The binder covers a patch of a DUF3795 domain-containing protein from a Bacteroidales bacterium, made up of a loop-rich stretch, a nearby acidic helix and a little of the N-terminal helix. All structures and effects on binding here are computed estimates, untested by experiment.

Target sequence: MNSYSEILNKLGPCGLNCSKCFAFANGDIKELSSELKKSLGNFDIYAERFIELLNKPVFKKFPDFKVMLNHFATVKCKGCRNDECKLFSACKVKQCSKDHNVDFCFQCAEFPCNKHGFDEHLAKRWITIQNKMEDNGVEVYYNEIRDLPRY

Starting binder: SRLMKEMLSFALSLNSEELKRKVRNVVRNFEGMEAVKDPEEKALREAHVIGRVVAKDFEEKGKEVYSDEDFERLRELREKVKKALKERIRRRRQ

Here is the predicted structure of the unmutated complex.
Amino acid sequence: MNSYSEILNKLGPCGLNCSKCFAFANGDIKELSSELKKSLGNFDIYAERFIELLNKPVFKKFPDFKVMLNHFATVKCKGCRNDECKLFSACKVKQCSKDHNVDFCFQCAEFPCNKHGFDEHLAKRWITIQNKMEDNGVEVYYNEIRDLPRY
Amino acid sequence: SRLMKEMLSFALSLNSEELKRKVRNVVRNFEGMEAVKDPEEKALREAHVIGRVVAKDFEEKGKEVYSDEDFERLRELREKVKKALKERIRRRRQ
């Protein structure tokens, strides 16, 4: 089971899992994308041949796929504790958690609040996550969700 | 930290093992807390969260489980913790 300190490198103050975020430089999506890119090598050249040789139009999509793959392989976000949110530009939780000197929102005296900047859907998810960490502990919560996709 | 000891002692004296488990989880989480270096502020934040956890259980289970004295003691402790925490944060920002 991961320690509290290790989990701070994985979860943002809102409790969402940076390790599964597409934008995280140390996340699974970047790592897997980098490995796939390496394994594919010069596949873009072969994809053009396969359009004709196999008569399969799916290979026409490879250039667009390569753009997305390269995007995932080069993301640079340092996590929601160190960078602005790449998913929700209106998110205020990073700065708010620093202003209130907490690791997670549930540790704040004002929790639950409306200062997060989230829409209604994300706010409900946020409250659920924070209550689970409050009730069961940060380590138990992370163990429950660590292998689940973020999306 | 005296208010934290009072709040914790109160919470662990209550008649709910599920509640006591949640309170112990809060204690564990605050042991690991890194954002706050000031031990007194950390203890007051911990006490505040314990008070919230107990209050939620009081609302859920009501007076079928908790006495009028329990409700009054919780209110008193939460007010003291809130006041002390606000004052501690105010001093840190000066």
């Amino acid at each position: 089971m991961n320690s509290y300190s290790e989990i701070l490198n994985k979860l943002g103050p809102c409790g969402l899992n940076c390790s599964k975020c597409f934008a995280f430089a140390n996340g699974d999506i970047k790592e897997l994308s980098s490995e796939l890119k390496k394994s594919l090598g010069n596949f873009d050249i072969y994809a053009e041949r396969f359009i004709e040789l196999l008569n399969k139009p799916v290979f026409k999509k490879f250039p667009d796929f390569k753009v997305m793959l390269n995007h995932f392989a080069t993301v640079k976000c340092k996590g929601c504790r160190n960078d602005e949110c790449k998913l929700f530009s209106a998110c205020k939780v990073k700065q708010c958690s620093k202003d209130h000197n907490v690791d997670f929102c549930f540790q704040c005296a004002e929790f639950p609040c409306n200062k997060h900047g989230f829409d209604e859907h994300l706010a409900k998810r946020w409250i659920t996550i924070q209550n689970k960490m409050e009730d069961n502990g940060v380590e138990v919560y992370y163990n429950e969700i660590r292998d689940l996709p973020r999306y | 930290s005296r208010l934290m000891k009072e709040m914790l002692s109160f919470a662990l004296s209550l008649n709910s093992e599920e509640l006591k488990r949640k309170v112990r989880n809060v204690v564990r989480n605050f042991e690991g807390m890194e954002a706050v270096k000031d031990p007194e502020e950390k203890a007051l934040r911990e006490a505040h969260v314990i008070g919230r956890v107990v209050a939620k259980d009081f609302e859920e289970k009501g007076k079928e489980v908790y006495s009028d004295e329990d409700f009054e003691r919780l209110r008193e402790l939460r007010e003291k913790v809130k006041k002390a925490l606000k004052e501690r944060i105010r001093r840190r920002r000066q």

Each mutant is compared with its parent, the best design up to that point.

## Mutant 1: R21S, R28N

On binder helix 2, R21 grazes target D135 and N136, while R28 forms a salt bridge with E139. Predicted affinity for this mutant is sharply down, so the parent stays. Neither new residue holds a steady contact. The lost charge pair is a plausible cause, though R21S may contribute.

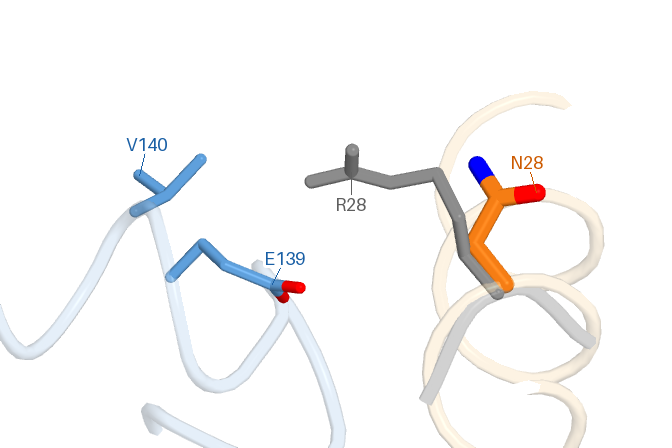
R28N near target E139 and V140, with the old side chain gray, the new one orange and target residues blue. Only one of the repeated predictions is pictured each time, with dashes for its possible hydrogen bonds; the text goes by what most predictions agree on, which may be fewer bonds.

## Mutant 2: H48V, R52Y, R93H

Binder H48 rests on target A109, and R93 hydrogen-bonds to the D99 backbone. R52, on helix 3, hydrogen-bonds to the backbone of F106, C108 and F111, packs against F111 and pairs with E134. These substitutions probably leave the binder holding on far less tightly, and are dropped. No reliable binding pose emerges. I suspect R52Y most, since tyrosine lacks arginine's charge and multiple hydrogen-bond donors.

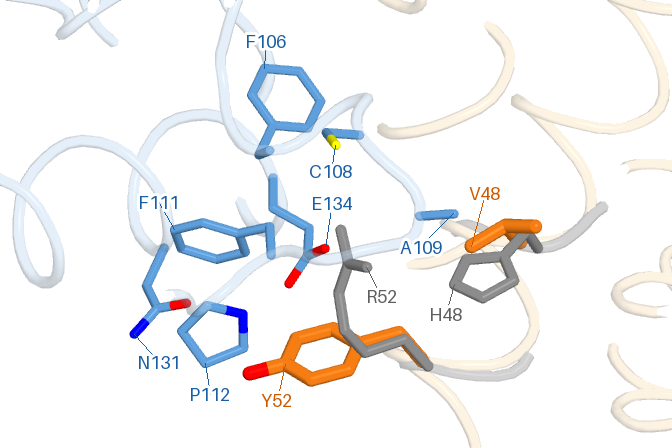
R52Y and H48V, overlaid on the parent's pose, near target F106, C108, A109, F111 and E134.

## Mutant 3: R52K, R92F

Lysine replaces R52 in that same network, and phenylalanine replaces binder R92, which leans on target N101 from helix 4. This variant is predicted to bind much worse and is discarded. Its placement on the target is uncertain. Charge alone may be insufficient at 52, although R92F confounds the comparison.

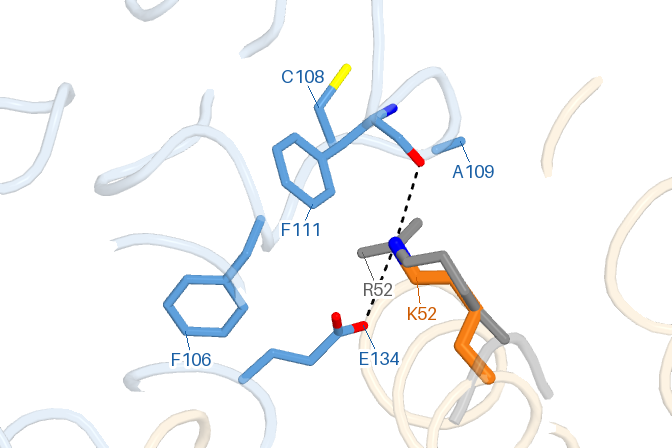
R52K with target F106, C108, F111 and E134.

## Mutant 4: N29D, V36P

Binder N29 packs against target F106, G137 and V138 and hydrogen-bonds to the M133 and V138 backbone. V36, in the loop after helix 2, touches N101. The outcome is a predicted gain in binding, making this the new parent.

D29 keeps only the G137 and V138 contacts, and P36 still touches N101. Binder A35 and E41 now reach N101 too, and R45 packs on V102. Proline may steady the loop, but neither substitution is tested alone.

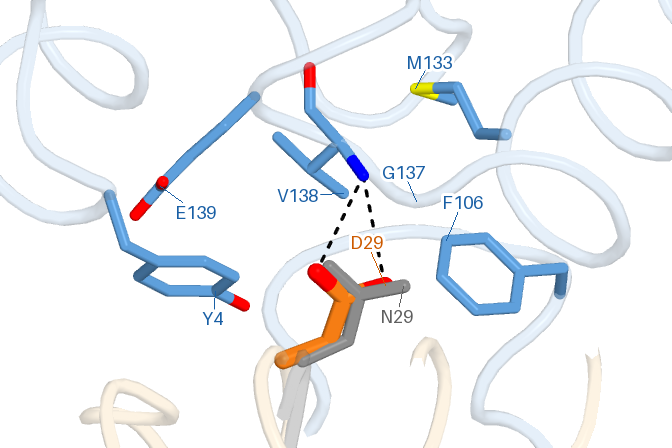
N29D with target F106, M133, G137 and V138.

## Mutant 5: R45L, V81L, R92K

Binder R45 hydrogen-bonds to the target H100 backbone and lies against V102, V81 has no lasting contact, and R92 touches N101. In the modeled complex the combination is about affinity-neutral, so the parent stays. L45 and K92 only brush the target, and L81 stays clear. Binder H48 gains a hydrogen bond to the A109 backbone, perhaps offsetting lost ones, including E41's to N101.

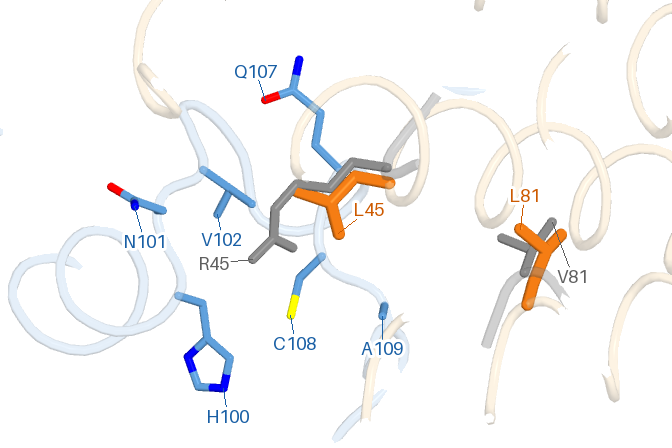
R45L and V81L, with target H100, V102, Q107 and A109.

## Mutant 6: L85K, R92T

Binder L85 just reaches target A109, and R92 lies on N101. Computed affinity falls steeply, and both substitutions are dropped. K85 still skims A109, but T92 loses contact. Despite gains elsewhere, the binder loop loosens, with E34 giving up its bond to S5 and A35 leaving V102 and D103. Lysine in place of a hydrophobic residue may disturb helix packing.

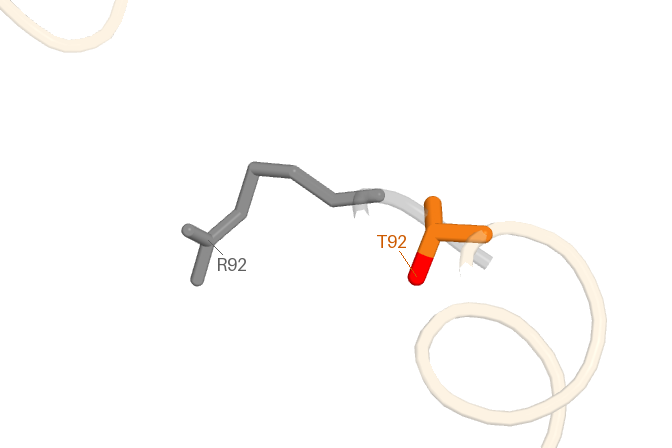
R92T, with the parent overlaid on the new pose and no target residue close enough to draw.

## Mutant 7: F30W, R92N

Binder F30 packs against target Q107, and R92 against N101. This pair probably weakens binding, so the parent is kept. W30 adds contact with F106, but N92 disengages, and binder N25, E34 and E41 each lose a hydrogen bond. The larger ring may push its neighbors out of register.

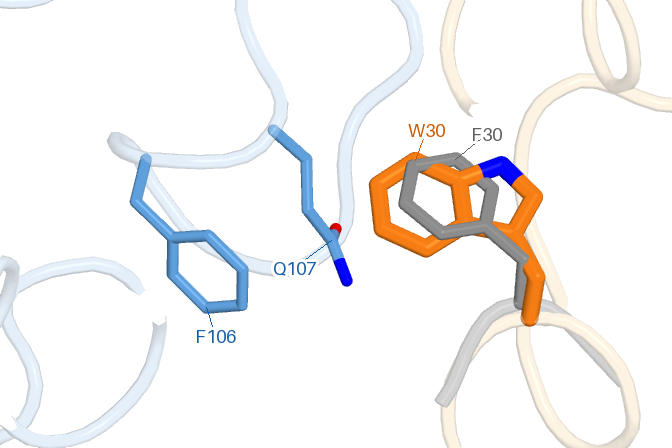
F30W with target F106 and Q107.

## Mutant 8: M33S, R45L, E46M

Binder M33 sits on target V102 and Q107, R45 engages H100 and V102, and E46 has no regular partner. The modeled interface binds better, and this becomes the parent.

S33 touches Y4 and hydrogen-bonds to D103, while L45 settles on Q107, C108 and A109. M46 stays out of contact, and binder E34 loses its hold on S5, L8 and D103. Since R45L was also in neutral mutant 5, context seems to matter: shrinking residue 33 may free room around Q107 for leucine.

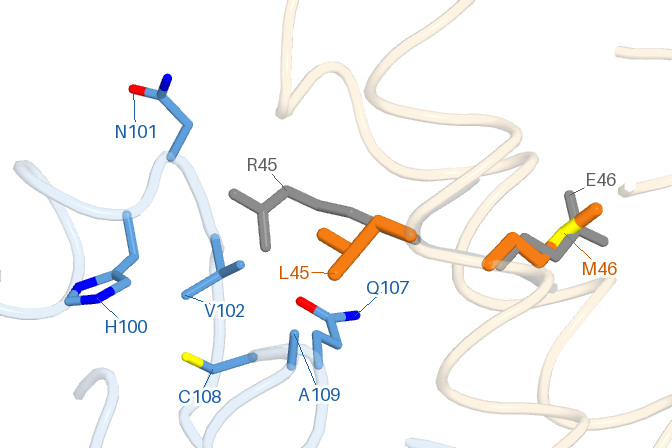
R45L and E46M, with target V102, Q107, C108 and A109.

## Mutant 9: D29K, E41Y

Binder D29 now packs on target Y4, G137 and V138 and hydrogen-bonds to the V138 backbone, while E41 grazes N101. The expected result is a large loss of binding, and the parent stands. The model finds no convincing docked arrangement. A long, positive lysine may fit poorly where short polar residues sit well, though E41Y could share the blame.

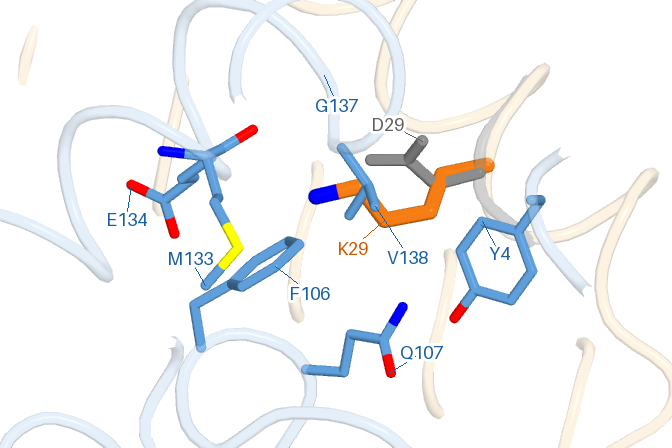
D29K, overlaid on the parent's pose, near target Y4, G137 and V138.

## Mutant 10: H48Y, K56Y

Binder H48 rests on target A109, and K56 forms a salt bridge with E134. The double substitution is predicted to be strongly affinity-reducing and is not kept. Y48 still meets A109, but Y56 has no stable partner, and binder L45 slips off Q107. Removing a positive charge beside E134 is a likely cost.

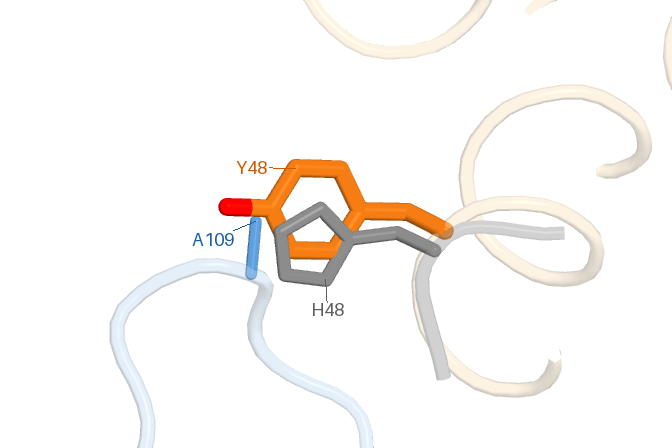
H48Y with target A109.

## Mutant 11: F30Y, V49T

Binder F30 and V49 both pack against target Q107. Predicted affinity is far lower, so the parent remains. Y30 stays on Q107, T49 shifts to F106, and binder L45 leaves Q107. Binder N25 also loses its D135 and G137 contacts, though a few form elsewhere. Added hydroxyls may be unwelcome in this nonpolar cluster.

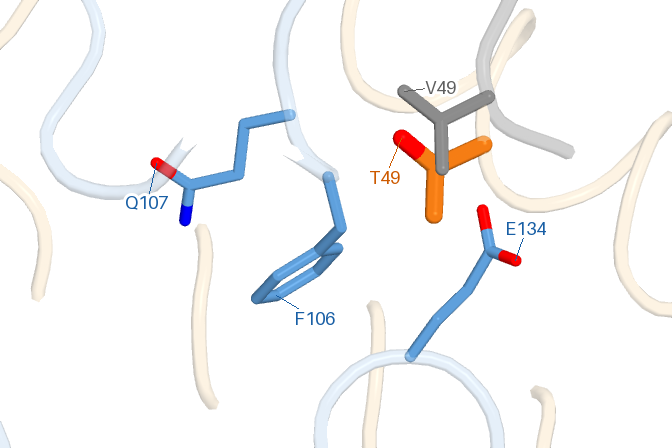
V49T with target F106, Q107 and E134.

## Mutant 12: G32N, E60K

Binder G32, at the end of helix 2, is only just within reach of target Y4, and E60 makes no steady contact. The pair probably tightens binding, and is carried forward.

N32 packs on Y4. Binder E34 regains L8 and its backbone bond to D103, and A35 packs on V102, although S33 loses its D103 bond. Filling the space beside Y4 may seat the loop better. K60 has no direct partner but could complement the acidic surface from a distance.

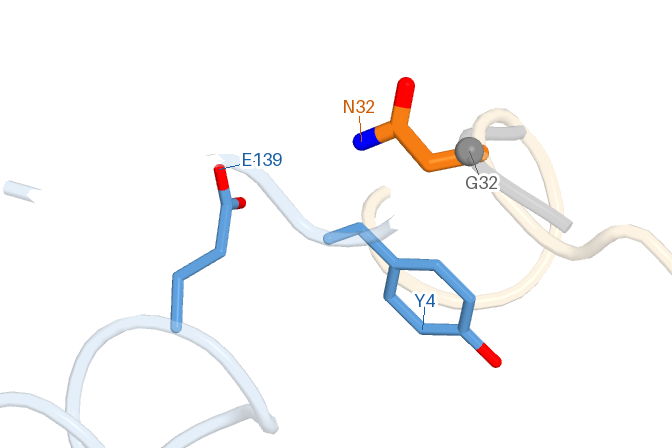
G32N with target Y4 and E139.

## Mutant 13: D29V, F30Y, N32V

Binder D29 holds target Y4, G137 and V138, F30 touches Q107, and N32 touches Y4. This variant is expected to bind worse and is set aside. V32 keeps Y4, and Y30 adds a hydrogen bond to the Q107 backbone. V29, however, moves to F106 and Q107, and binder N25 loses its N136 backbone bond. Valine's side chain cannot hydrogen-bond, which may explain the departure from V138.

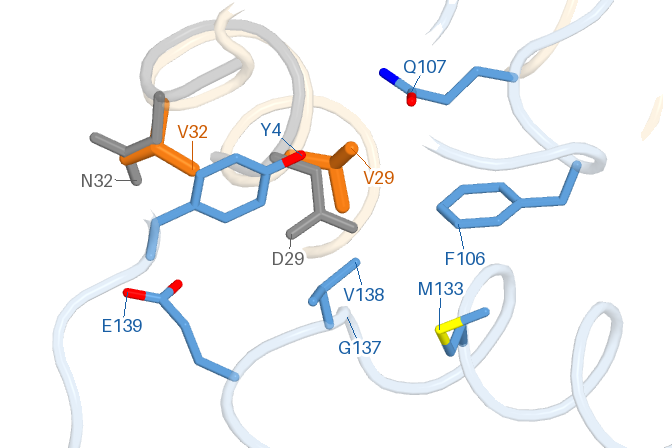
D29V and N32V, with target Y4, F106, Q107 and V138.

## Mutant 14: R28N, N32L, R52Y

Binder R28 pairs with target E139, N32 lies on Y4, and R52 links the F106–F111 loop to E134. The computed outcome is a major loss of binding, leaving the parent in place. No dependable pose is found, plausibly because both arginines' salt bridges go at once.

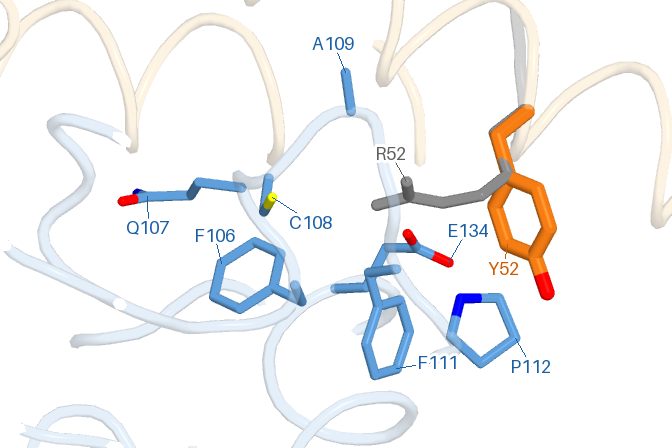
R52Y, overlaid on the parent's pose, near target F106, C108, F111 and E134.

## Mutant 15: F30Y, L45F, R52L

Binder F30 touches target Q107, L45 covers Q107 and A109, and R52 holds its usual network. These substitutions are predicted to cut affinity heavily and are dropped. The binder's position is again unresolved. Leucine can supply none of R52's polar interactions, which seems the likeliest cause.

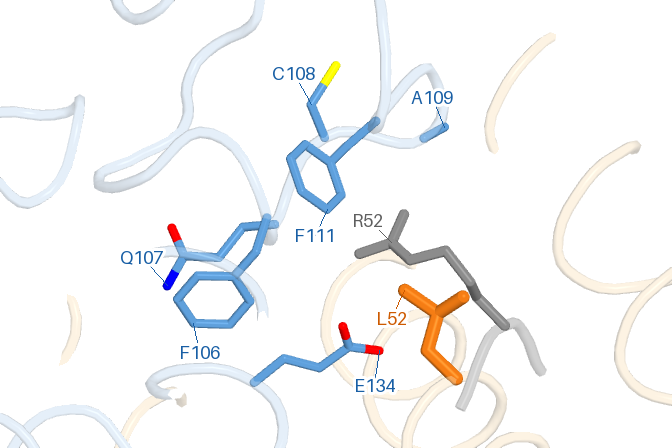
R52L with target F106, C108, F111 and E134.

## What the target wants

The best design is mutant 12, carrying N29D, G32N, M33S, V36P, R45L, E46M and E60K. Its interface is modeled with confidence, and it is predicted to bind far better than the start.

Final binder: SRLMKEMLSFALSLNSEELKRKVRNVVRDFENSEAPKDPEEKALLMAHVIGRVVAKDFEKKGKEVYSDEDFERLRELREKVKKALKERIRRRRQ

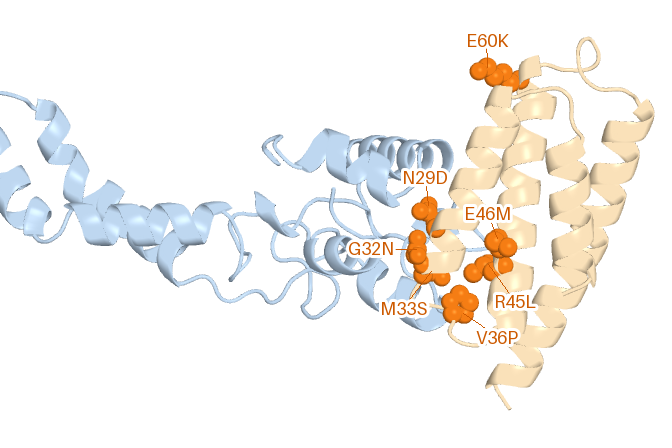
The final complex, with the target pale blue, the binder pale orange and substituted side chains as orange spheres.

Because substitutions always come in groups, single-position lessons are inferences. The predictions most clearly favor arginine at binder position 52, bonding to the target's loop backbone and E134. Every mutant replacing it, even with lysine, lacks a reliable pose. They also favor positive side chains facing the acidic helix, with binder K22 at D135, R28 at E139 and K56 at E134.

Short polar residues suit binder positions 25 and 29, against the target backbone from D135 to V138. N32 and S33 fit beside Y4, while the backbone of binder E34 and A35 bonds to D103. Around Q107 and A109, the models prefer binder F30, L45, H48 and V49.

Avoid removing those salt bridges, putting lysine or valine at 29, or enlarging F30 to tyrosine or tryptophan. Extra local contacts, as with W30 and Y30, need not improve predicted binding when neighboring hydrogen bonds are lost.